# A helical minibinder on a B30.2/SPRY domain

The starting design was an 88-residue helical minibinder that laid its second helix across the loops and strands of its target, a B30.2/SPRY domain-containing protein from Euteleosteomorpha. All structures described here were computed, and every effect on binding was inferred from those models rather than measured.

Target sequence: FDLCCALIKDRVDTVSDLTYYSCQLTLDPNTAGTLLSLSEGNRKVTCTDQVQPYPGHPDRFTNIVQVLCREGLTGRCYWEVEWSGGADIGVTYKGINRRGGGDDCCFGYNDKSWSLLSCSDNSYIAWHNNNPTTIDVPSSSSHRVGVYLDWSAGTLSFYRASSDTLTHLITFTSTFTEPLYPGFWVDYDSSVSL

Starting binder sequence: MLSEEIRELLEEIIKGKRANPHNITNLILLILFENSLEEVREEYREVLERLKENLSAEDVEFFEEKFVEIFMKFKNLSEEEARKILFG

Predicted complex (target, then binder):
Amino acid sequence: FDLCCALIKDRVDTVSDLTYYSCQLTLDPNTAGTLLSLSEGNRKVTCTDQVQPYPGHPDRFTNIVQVLCREGLTGRCYWEVEWSGGADIGVTYKGINRRGGGDDCCFGYNDKSWSLLSCSDNSYIAWHNNNPTTIDVPSSSSHRVGVYLDWSAGTLSFYRASSDTLTHLITFTSTFTEPLYPGFWVDYDSSVSL
Amino acid sequence: MLSEEIRELLEEIIKGKRANPHNITNLILLILFENSLEEVREEYREVLERLKENLSAEDVEFFEEKFVEIFMKFKNLSEEEARKILFG
Repeated sequence: FDLCCALIKDRVDTVSDLTYYSCQLTLDPNTAGTLLSLSEGNRKVTCTDQVQPYPGHPDRFTNIVQVLCREGLTGRCYWEVEWSGGADIGVTYKGINRRGGGDDCCFGYNDKSWSLLSCSDNSYIAWHNNNPTTIDVPSSSSHRVGVYLDWSAGTLSFYRASSDTLTHLITFTSTFTEPLYPGFWVDYDSSVSL
Repeated sequence: MLSEEIRELLEEIIKGKRANPHNITNLILLILFENSLEEVREEYREVLERLKENLSAEDVEFFEEKFVEIFMKFKNLSEEEARKILFG
């Protein structure tokens, strides 16, 4: 392990630094709530007024408009999402409850998950363990969020992304013990694209 | 009378003593998908009464405002039209 590389990586704060860790993600249709439509090769999710004819599945969120990605992450991973309307951009242990609509099913409202709620007015609220943190950043027209996971360091960071610039929003610190799955809650008439 | 699905979700929200954006949105969608326009005021009122008995005024206000927002989009209504249907 190169000490110089370790010190440099502890200061990951530029677009080029984070994109080195880019991860390819796809949505898992077996987890999607029935009001969520997946498209563009399982890379876009939309909440509409159409009930989807998904078969029953033990991994499906039954009462929450949420979906997981297929990939469980344990390394250094960076991904970006584009959102429209309102969305909660989350990361969770796989064991999050899928049945019902209580806090133990909702990203950020329990100790198994972390999320950044991106509101239609371009404001952000970060959530973990049912504790909100309001994010105080200058307003922007950007509808992109970047997420950086450093699993071994125990950090999960959220950024507002624009073409050349990342604006740091929040970093969660935790001791991660299981693979973390990206996932999304999508408000009515809203969407998320990977 | 509320459907089994609506009753179950409502009881979970009440047990947690807090409305959150996720479960409130899902509750609203269940009400709107499961009921005709004629039924929606009655269902809304019944759910609202249960929430008022069990949750803070701030959480109840969140439900009321979110319901109007989604109802407007779901039925392509103006705010005035939506409020007239719900409050009458």

On binder helix 2, H22 hydrogen-bonded to target D88 and lay among target C106, F107 and W185. Binder N23 and N26 bonded to the backbone of target G101 and N63, respectively, while T25 rested against target W185. Farther along, binder L29 met target L35 and Y188, and F33 covered target L35, D49 and V51.

On one flank, binder helix 1 and the following loop touched the target's G101–D103 loop, Y109 and N130. On the other, binder helix 4 gathered I70, K73 and F74 around target Y188. Its K66 formed a salt bridge with target D187, which also lay near the like-charged binder E69.

Each round mutated the best design so far, called the baseline, and was compared with it. All mutations were in the binder.

## Helix 2 at the target's glycine loop

Round 1 introduced N23Y, and the binder was predicted to grip the target more loosely than the baseline. The asparagine had hydrogen-bonded to the backbone of target G101, whereas tyrosine lay against target G102 and C106. Binder T25 gained a hydrogen bond to target D187, but binder R18 lost its bond to the backbone of target N130, and binder F33 left target L35. Glycine offers mainly backbone to a partner, so an aromatic ring was probably a poor exchange for an amide.

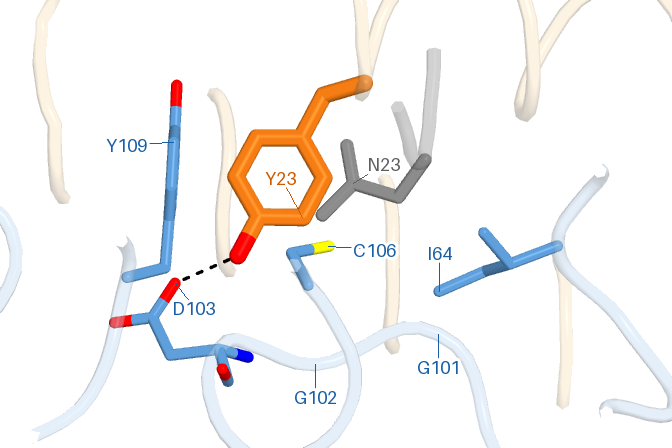
N23Y beside target G101, G102, D103 and C106, with the old side chain gray, the new one orange and target residues blue. The close-ups each come from a single predicted structure, whose polar contacts are dashed; the text goes by what most predictions agree on, which may be fewer bonds.

With N23Q in round 2, predicted recognition of the target improved. Glutamine kept the hydrogen bond to the backbone of target G101, using an amide on a chain one carbon longer. Binder E12 settled against target G102, binder K73 reached target D189, and binder T25 again bonded to target D187. The extra reach may have preserved the backbone bond while letting neighbouring residues seat better. N23Q entered the baseline.

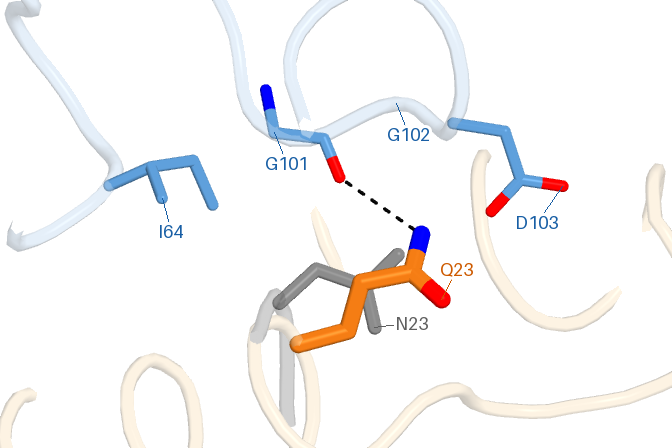
N23Q with target I64, G101, G102 and D103.

## Around target D187 and Y188

By the model's reckoning, the K66E variant of round 3 was a much weaker binder than the baseline. Lysine on helix 4 had paired with target D187, but glutamate found no lasting partner. Binder H22 lost target F107 and binder K73 lost target D189, although there were new contacts near target G100, G101 and N63. The mutation probably both removed an attraction and added repulsion, since binder E69 already placed a negative charge near the same aspartate.

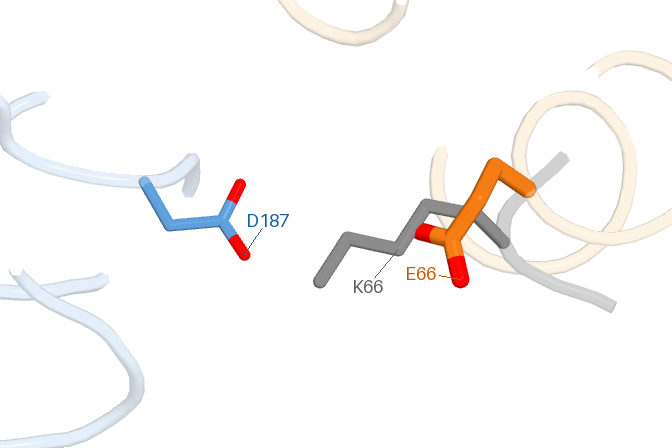
K66E with target D187.

Once K66R was made in round 4, the modelled grip was looser than the baseline's. Arginine retained the salt bridge to target D187. Binder N26 gained contact with target N63 and binder L29 with target L35, while binder H22 lost target F107. Positive charge alone therefore seemed insufficient. The broad, flat guanidinium group may have fitted less comfortably than lysine's compact amine, though the contacts gave no firm explanation.

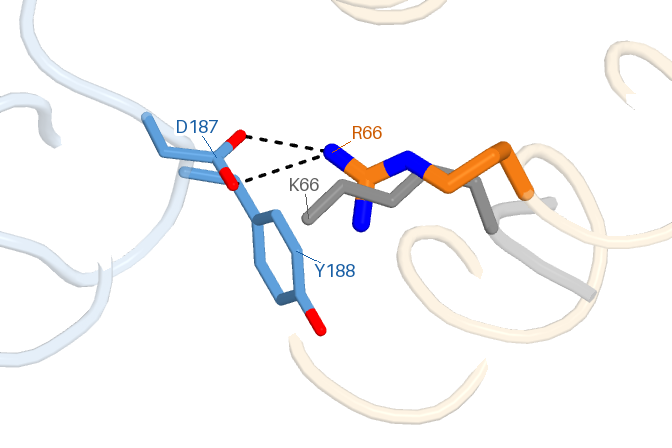
K66R with target D187 and Y188.

Round 5 tested L29F, and predicted recognition deteriorated sharply. Leucine on helix 2 had leaned on target Y188, and phenylalanine added target L35, C47 and V65. Binder N26 also gained contact with target N63. However, binder H22 lost target F107, T25 lost its bond to target D187, and K73 lost target D189. The ring plausibly suited its hydrophobic surroundings in chemistry but was too bulky, displacing contacts elsewhere.

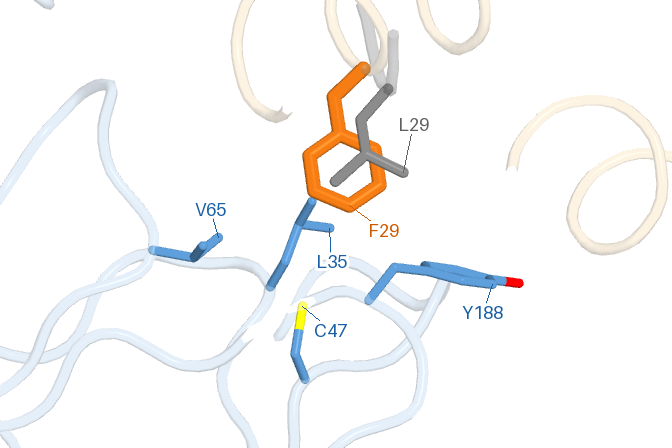
L29F among target L35, C47, V65 and Y188.

## The middle of helix 2 and the helix 4 flank

In round 6, the model judged the N26Q variant a stronger binder than the baseline. Asparagine had hydrogen-bonded to the backbone of target N63, whereas glutamine rested against that residue without the bond. Losing a hydrogen bond does not itself explain a gain, but a longer side chain may have spanned the gap more comfortably, and glutamine generally suits a helix better than asparagine. N26Q was carried forward alongside N23Q.

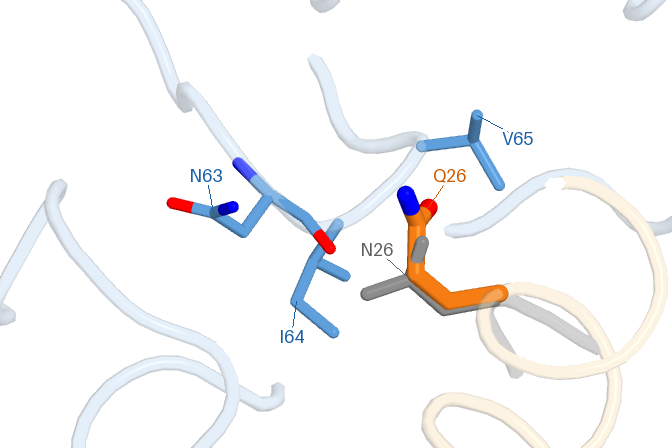
N26Q beside target N63, I64 and V65.

With Q26K in round 7, the binder was expected to hold the target about as tightly as the baseline did. Lysine replaced glutamine's surface contact with a hydrogen bond to the backbone of target N63. Across asparagine, glutamine and lysine, the preference seemed to follow length and flexibility more than that particular bond. Glutamine stayed.

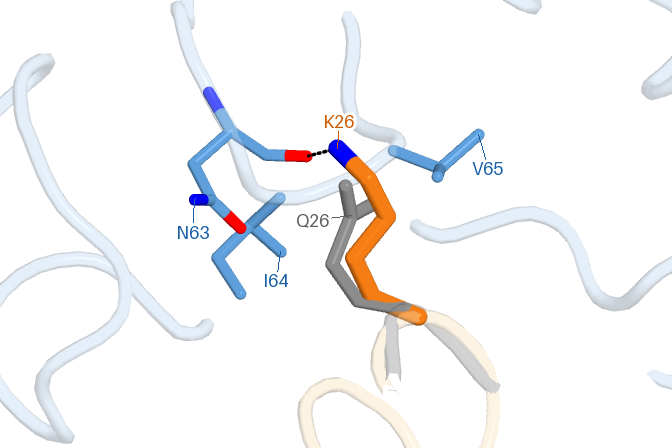
Q26K beside target N63, I64 and V65.

When H22D was made in round 8, computed recognition deteriorated severely. The histidine had nestled among target I64, C106, F107, Y109 and W185, hydrogen-bonding to target Q66 and D88. The variant could not be placed reliably on the target, so its contacts were unknown. Aspartate would be expected to underfill this partly aromatic pocket and to confront target D88 with a like charge.

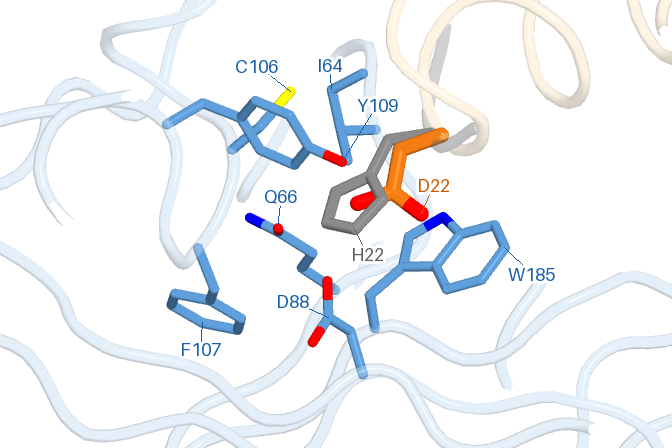
H22D, with the variant laid onto the earlier design's pose, among target I64, Q66, D88, C106, F107, Y109 and W185.

The Q26N/K66Q variant of round 9 was, by the model's reckoning, a far weaker binder than the baseline. Asparagine regained its hydrogen bond to the backbone of target N63, while glutamine at binder position 66 only grazed target D187 in place of the salt bridge. Binder H22 also lost target Y109. Round 6 had already favored glutamine at position 26, and the missing charge pair probably added to the cost, although K66Q was never tested alone.

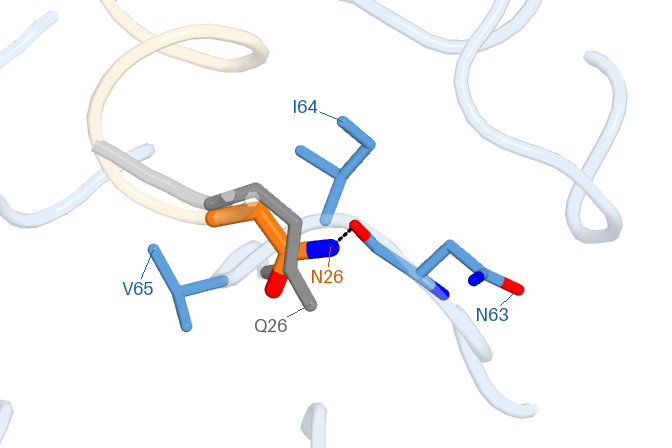
Q26N beside target N63, I64 and V65.

Once K66M was made in round 10, the predicted grip slackened relative to the baseline. Methionine, a long and flexible but uncharged side chain, merely brushed target D187, and no other contact changed. This was the cleanest evidence that lysine's salt bridge contributed. A neutral residue also cost less than glutamate had, consistent with an added penalty for repulsion.

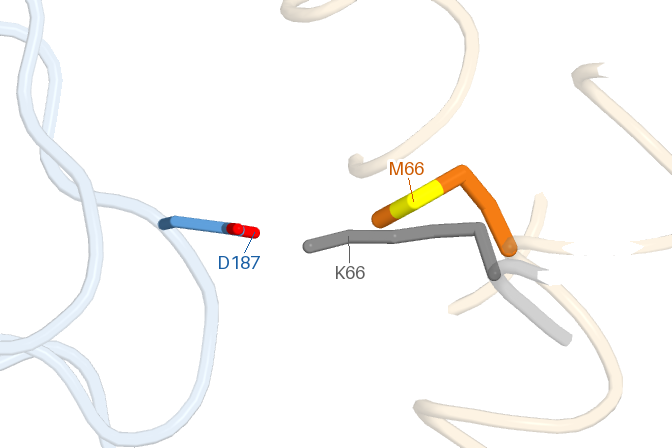
K66M with target D187.

## The rim and the centre of the interface

Under K73R in round 11, predicted recognition continued essentially unaltered. Lysine on helix 4 had lain against target Y188 and D189, and arginine kept both contacts while adding a salt bridge to D189. Charge pairs at an exposed rim often gain little because they compete with water, which may have been the case here. Lysine was retained.

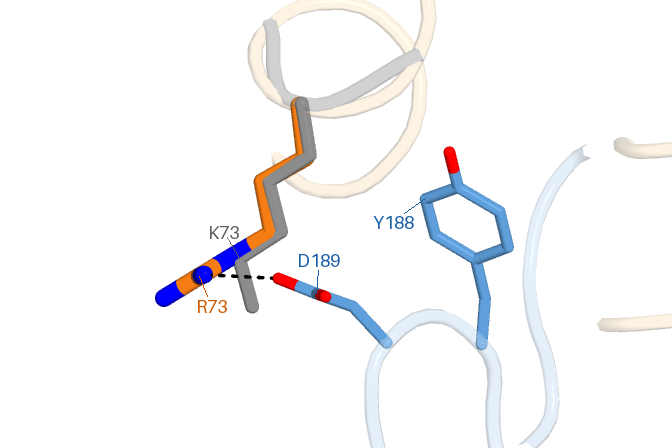
K73R with target Y188 and D189.

The model rated the L9V/K73Q variant of round 12 a weaker binder than the baseline. On helix 1, leucine had touched target G101, whereas valine met target N63, and neighbouring binder E8 gained a hydrogen bond to N63 and contact with target G100. Glutamine at position 73 kept target Y188 but not D189, and binder H22 lost target F107. Either a shift of helix 1 or the loss of positive charge near D189 could have been responsible, and the two were not separated.

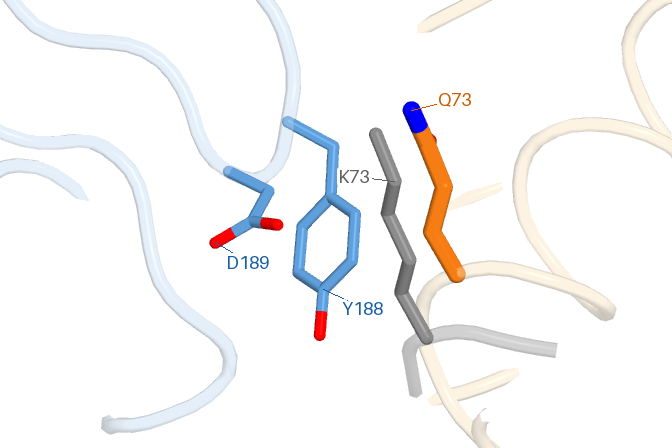
K73Q with target Y188 and D189.

With T25W in round 13, the binder was predicted to grip far more loosely than the baseline. Threonine had fitted against target W185 and hydrogen-bonded to target D187. The tryptophan variant yielded no trustworthy binding arrangement. An indole was most likely too large for this close approach of helix 2, and it also removed the hydroxyl that had served D187.

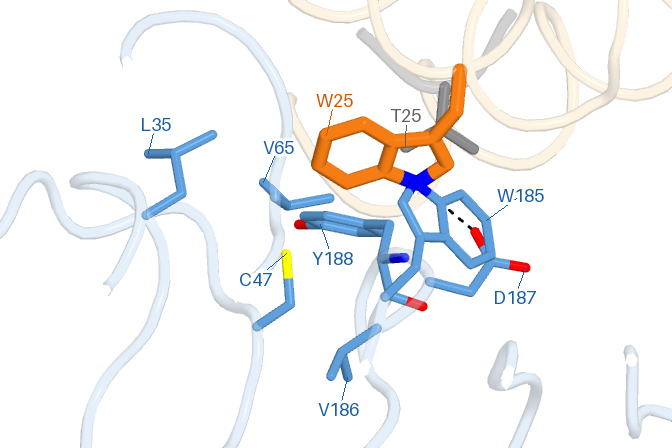
T25W with target L35, C47, V65, W185, D187 and Y188.

After P21E in round 14, modelled recognition remained about the same. Proline near the start of helix 2 had only skimmed target Y109, L117 and W185. Glutamate lay against W185 but brought its charge near target D187. Binder E5 and Q26 gained hydrogen bonds to target N63, and Q26 touched target I64, while binder T25 lost its bond to target D187 and K73 lost target D189. Gains and losses appeared to cancel, and proline stayed.

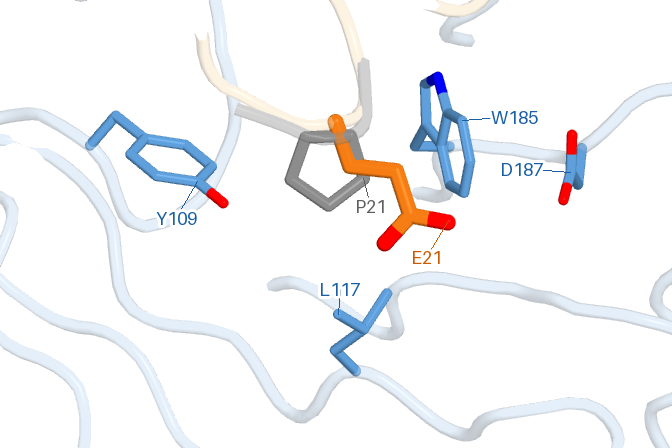
P21E with target Y109, L117, W185 and D187.

By the model's reckoning, the R18K/F33Q variant of round 15 was about as good a binder as the baseline. In the binder's loop, arginine had made only glancing contact with target W127 and N130, and lysine just brushed N130. Phenylalanine had rested on target V51, whereas glutamine lightly touched target L35 and V51. Binder Q26 gained contact with target I64. Both peripheral positions seemed tolerant, although opposing effects could not be excluded. Neither mutation was kept.

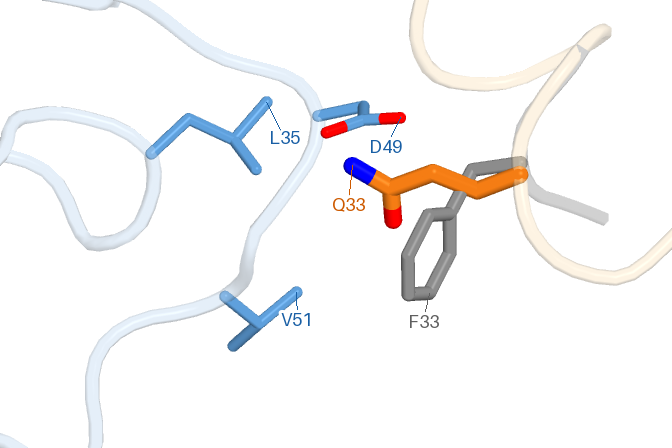
F33Q with target L35, D49 and V51.

Once H22F was made in round 16, the expected grip was looser than the baseline's. Phenylalanine remained against target D88, C106, Y109 and W185, but lost target I64 and F107 and could not hydrogen-bond to target Q66 or D88. Binder R18 gained a salt bridge to target D103, while binder T25 lost its bond to target D187. The penalty was milder than with aspartate, suggesting that a ring met part of the pocket's needs and histidine's nitrogens supplied the rest.

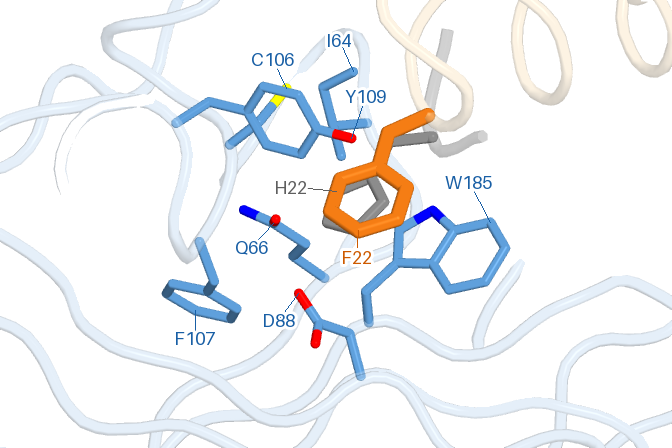
H22F among target I64, Q66, D88, C106, F107, Y109 and W185.

## Helices 3 and 4

With L51I/K75E in round 17, predicted recognition improved. Neither position 51 on helix 3 nor position 75 on helix 4 made persistent contact with the target, before or after mutation, so the contacts did not explain the gain. A change in the binder's internal packing or surface charge was possible, but neither mutation could be credited individually. Both were carried forward.

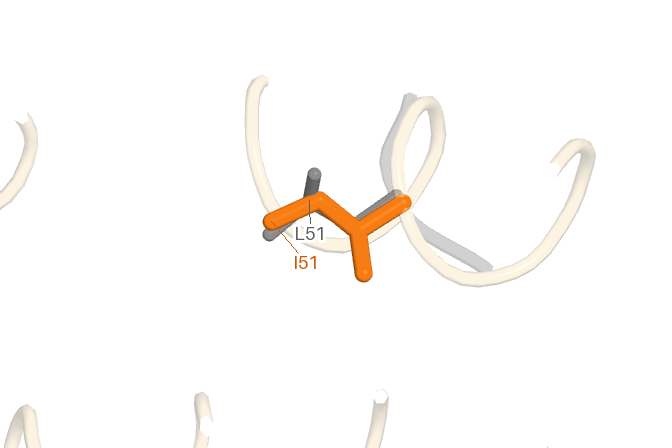
L51I, with no target residue close enough to be drawn.

## What the target asked of a binder

The best design overall carried N23Q/N26Q/L51I/K75E. It was predicted to bind far better than the starting design, and its interface was modelled with confidence.

Final binder sequence: MLSEEIRELLEEIIKGKRANPHQITQLILLILFENSLEEVREEYREVLERIKENLSAEDVEFFEEKFVEIFMKFENLSEEEARKILFG

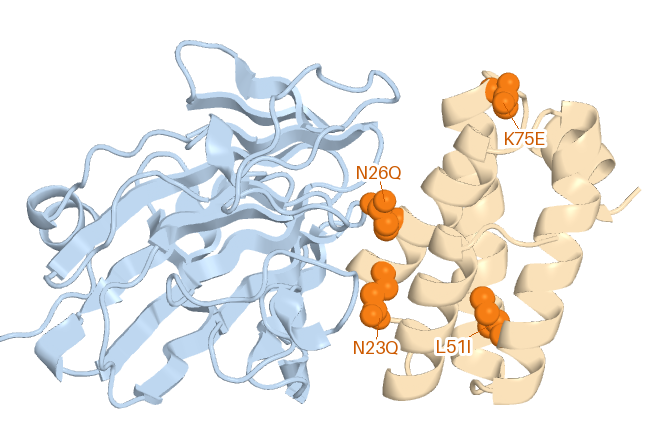
The whole final complex, with the target pale blue, the binder pale orange and the side chains that differ from the start as orange spheres.

The predictions favored an interface carried by binder helix 2 and braced by helix 4. Position 22 called for histidine, a ring that could both occupy the pocket beside target W185 and hydrogen-bond to target Q66 and D88. Small, polar T25 suited target W185 and D187, and aliphatic L29 suited target Y188. Longer polar side chains were preferred against the target's loops, with glutamine at position 23 beside G101 and glutamine or lysine at position 26 beside N63. Opposite target D187, position 66 favored lysine specifically.

Binder positions 21 and 73, and 18 and 33 changed together, accepted substitutions without predicted benefit. The changes to avoid were acidic residues at 22 or 66, bulky aromatics at 23, 25 or 29, and removal of the polar groups of H22 or K66. Throughout, the models favored side chains whose size and chemistry preserved the surrounding fit over those that simply touched more of the target.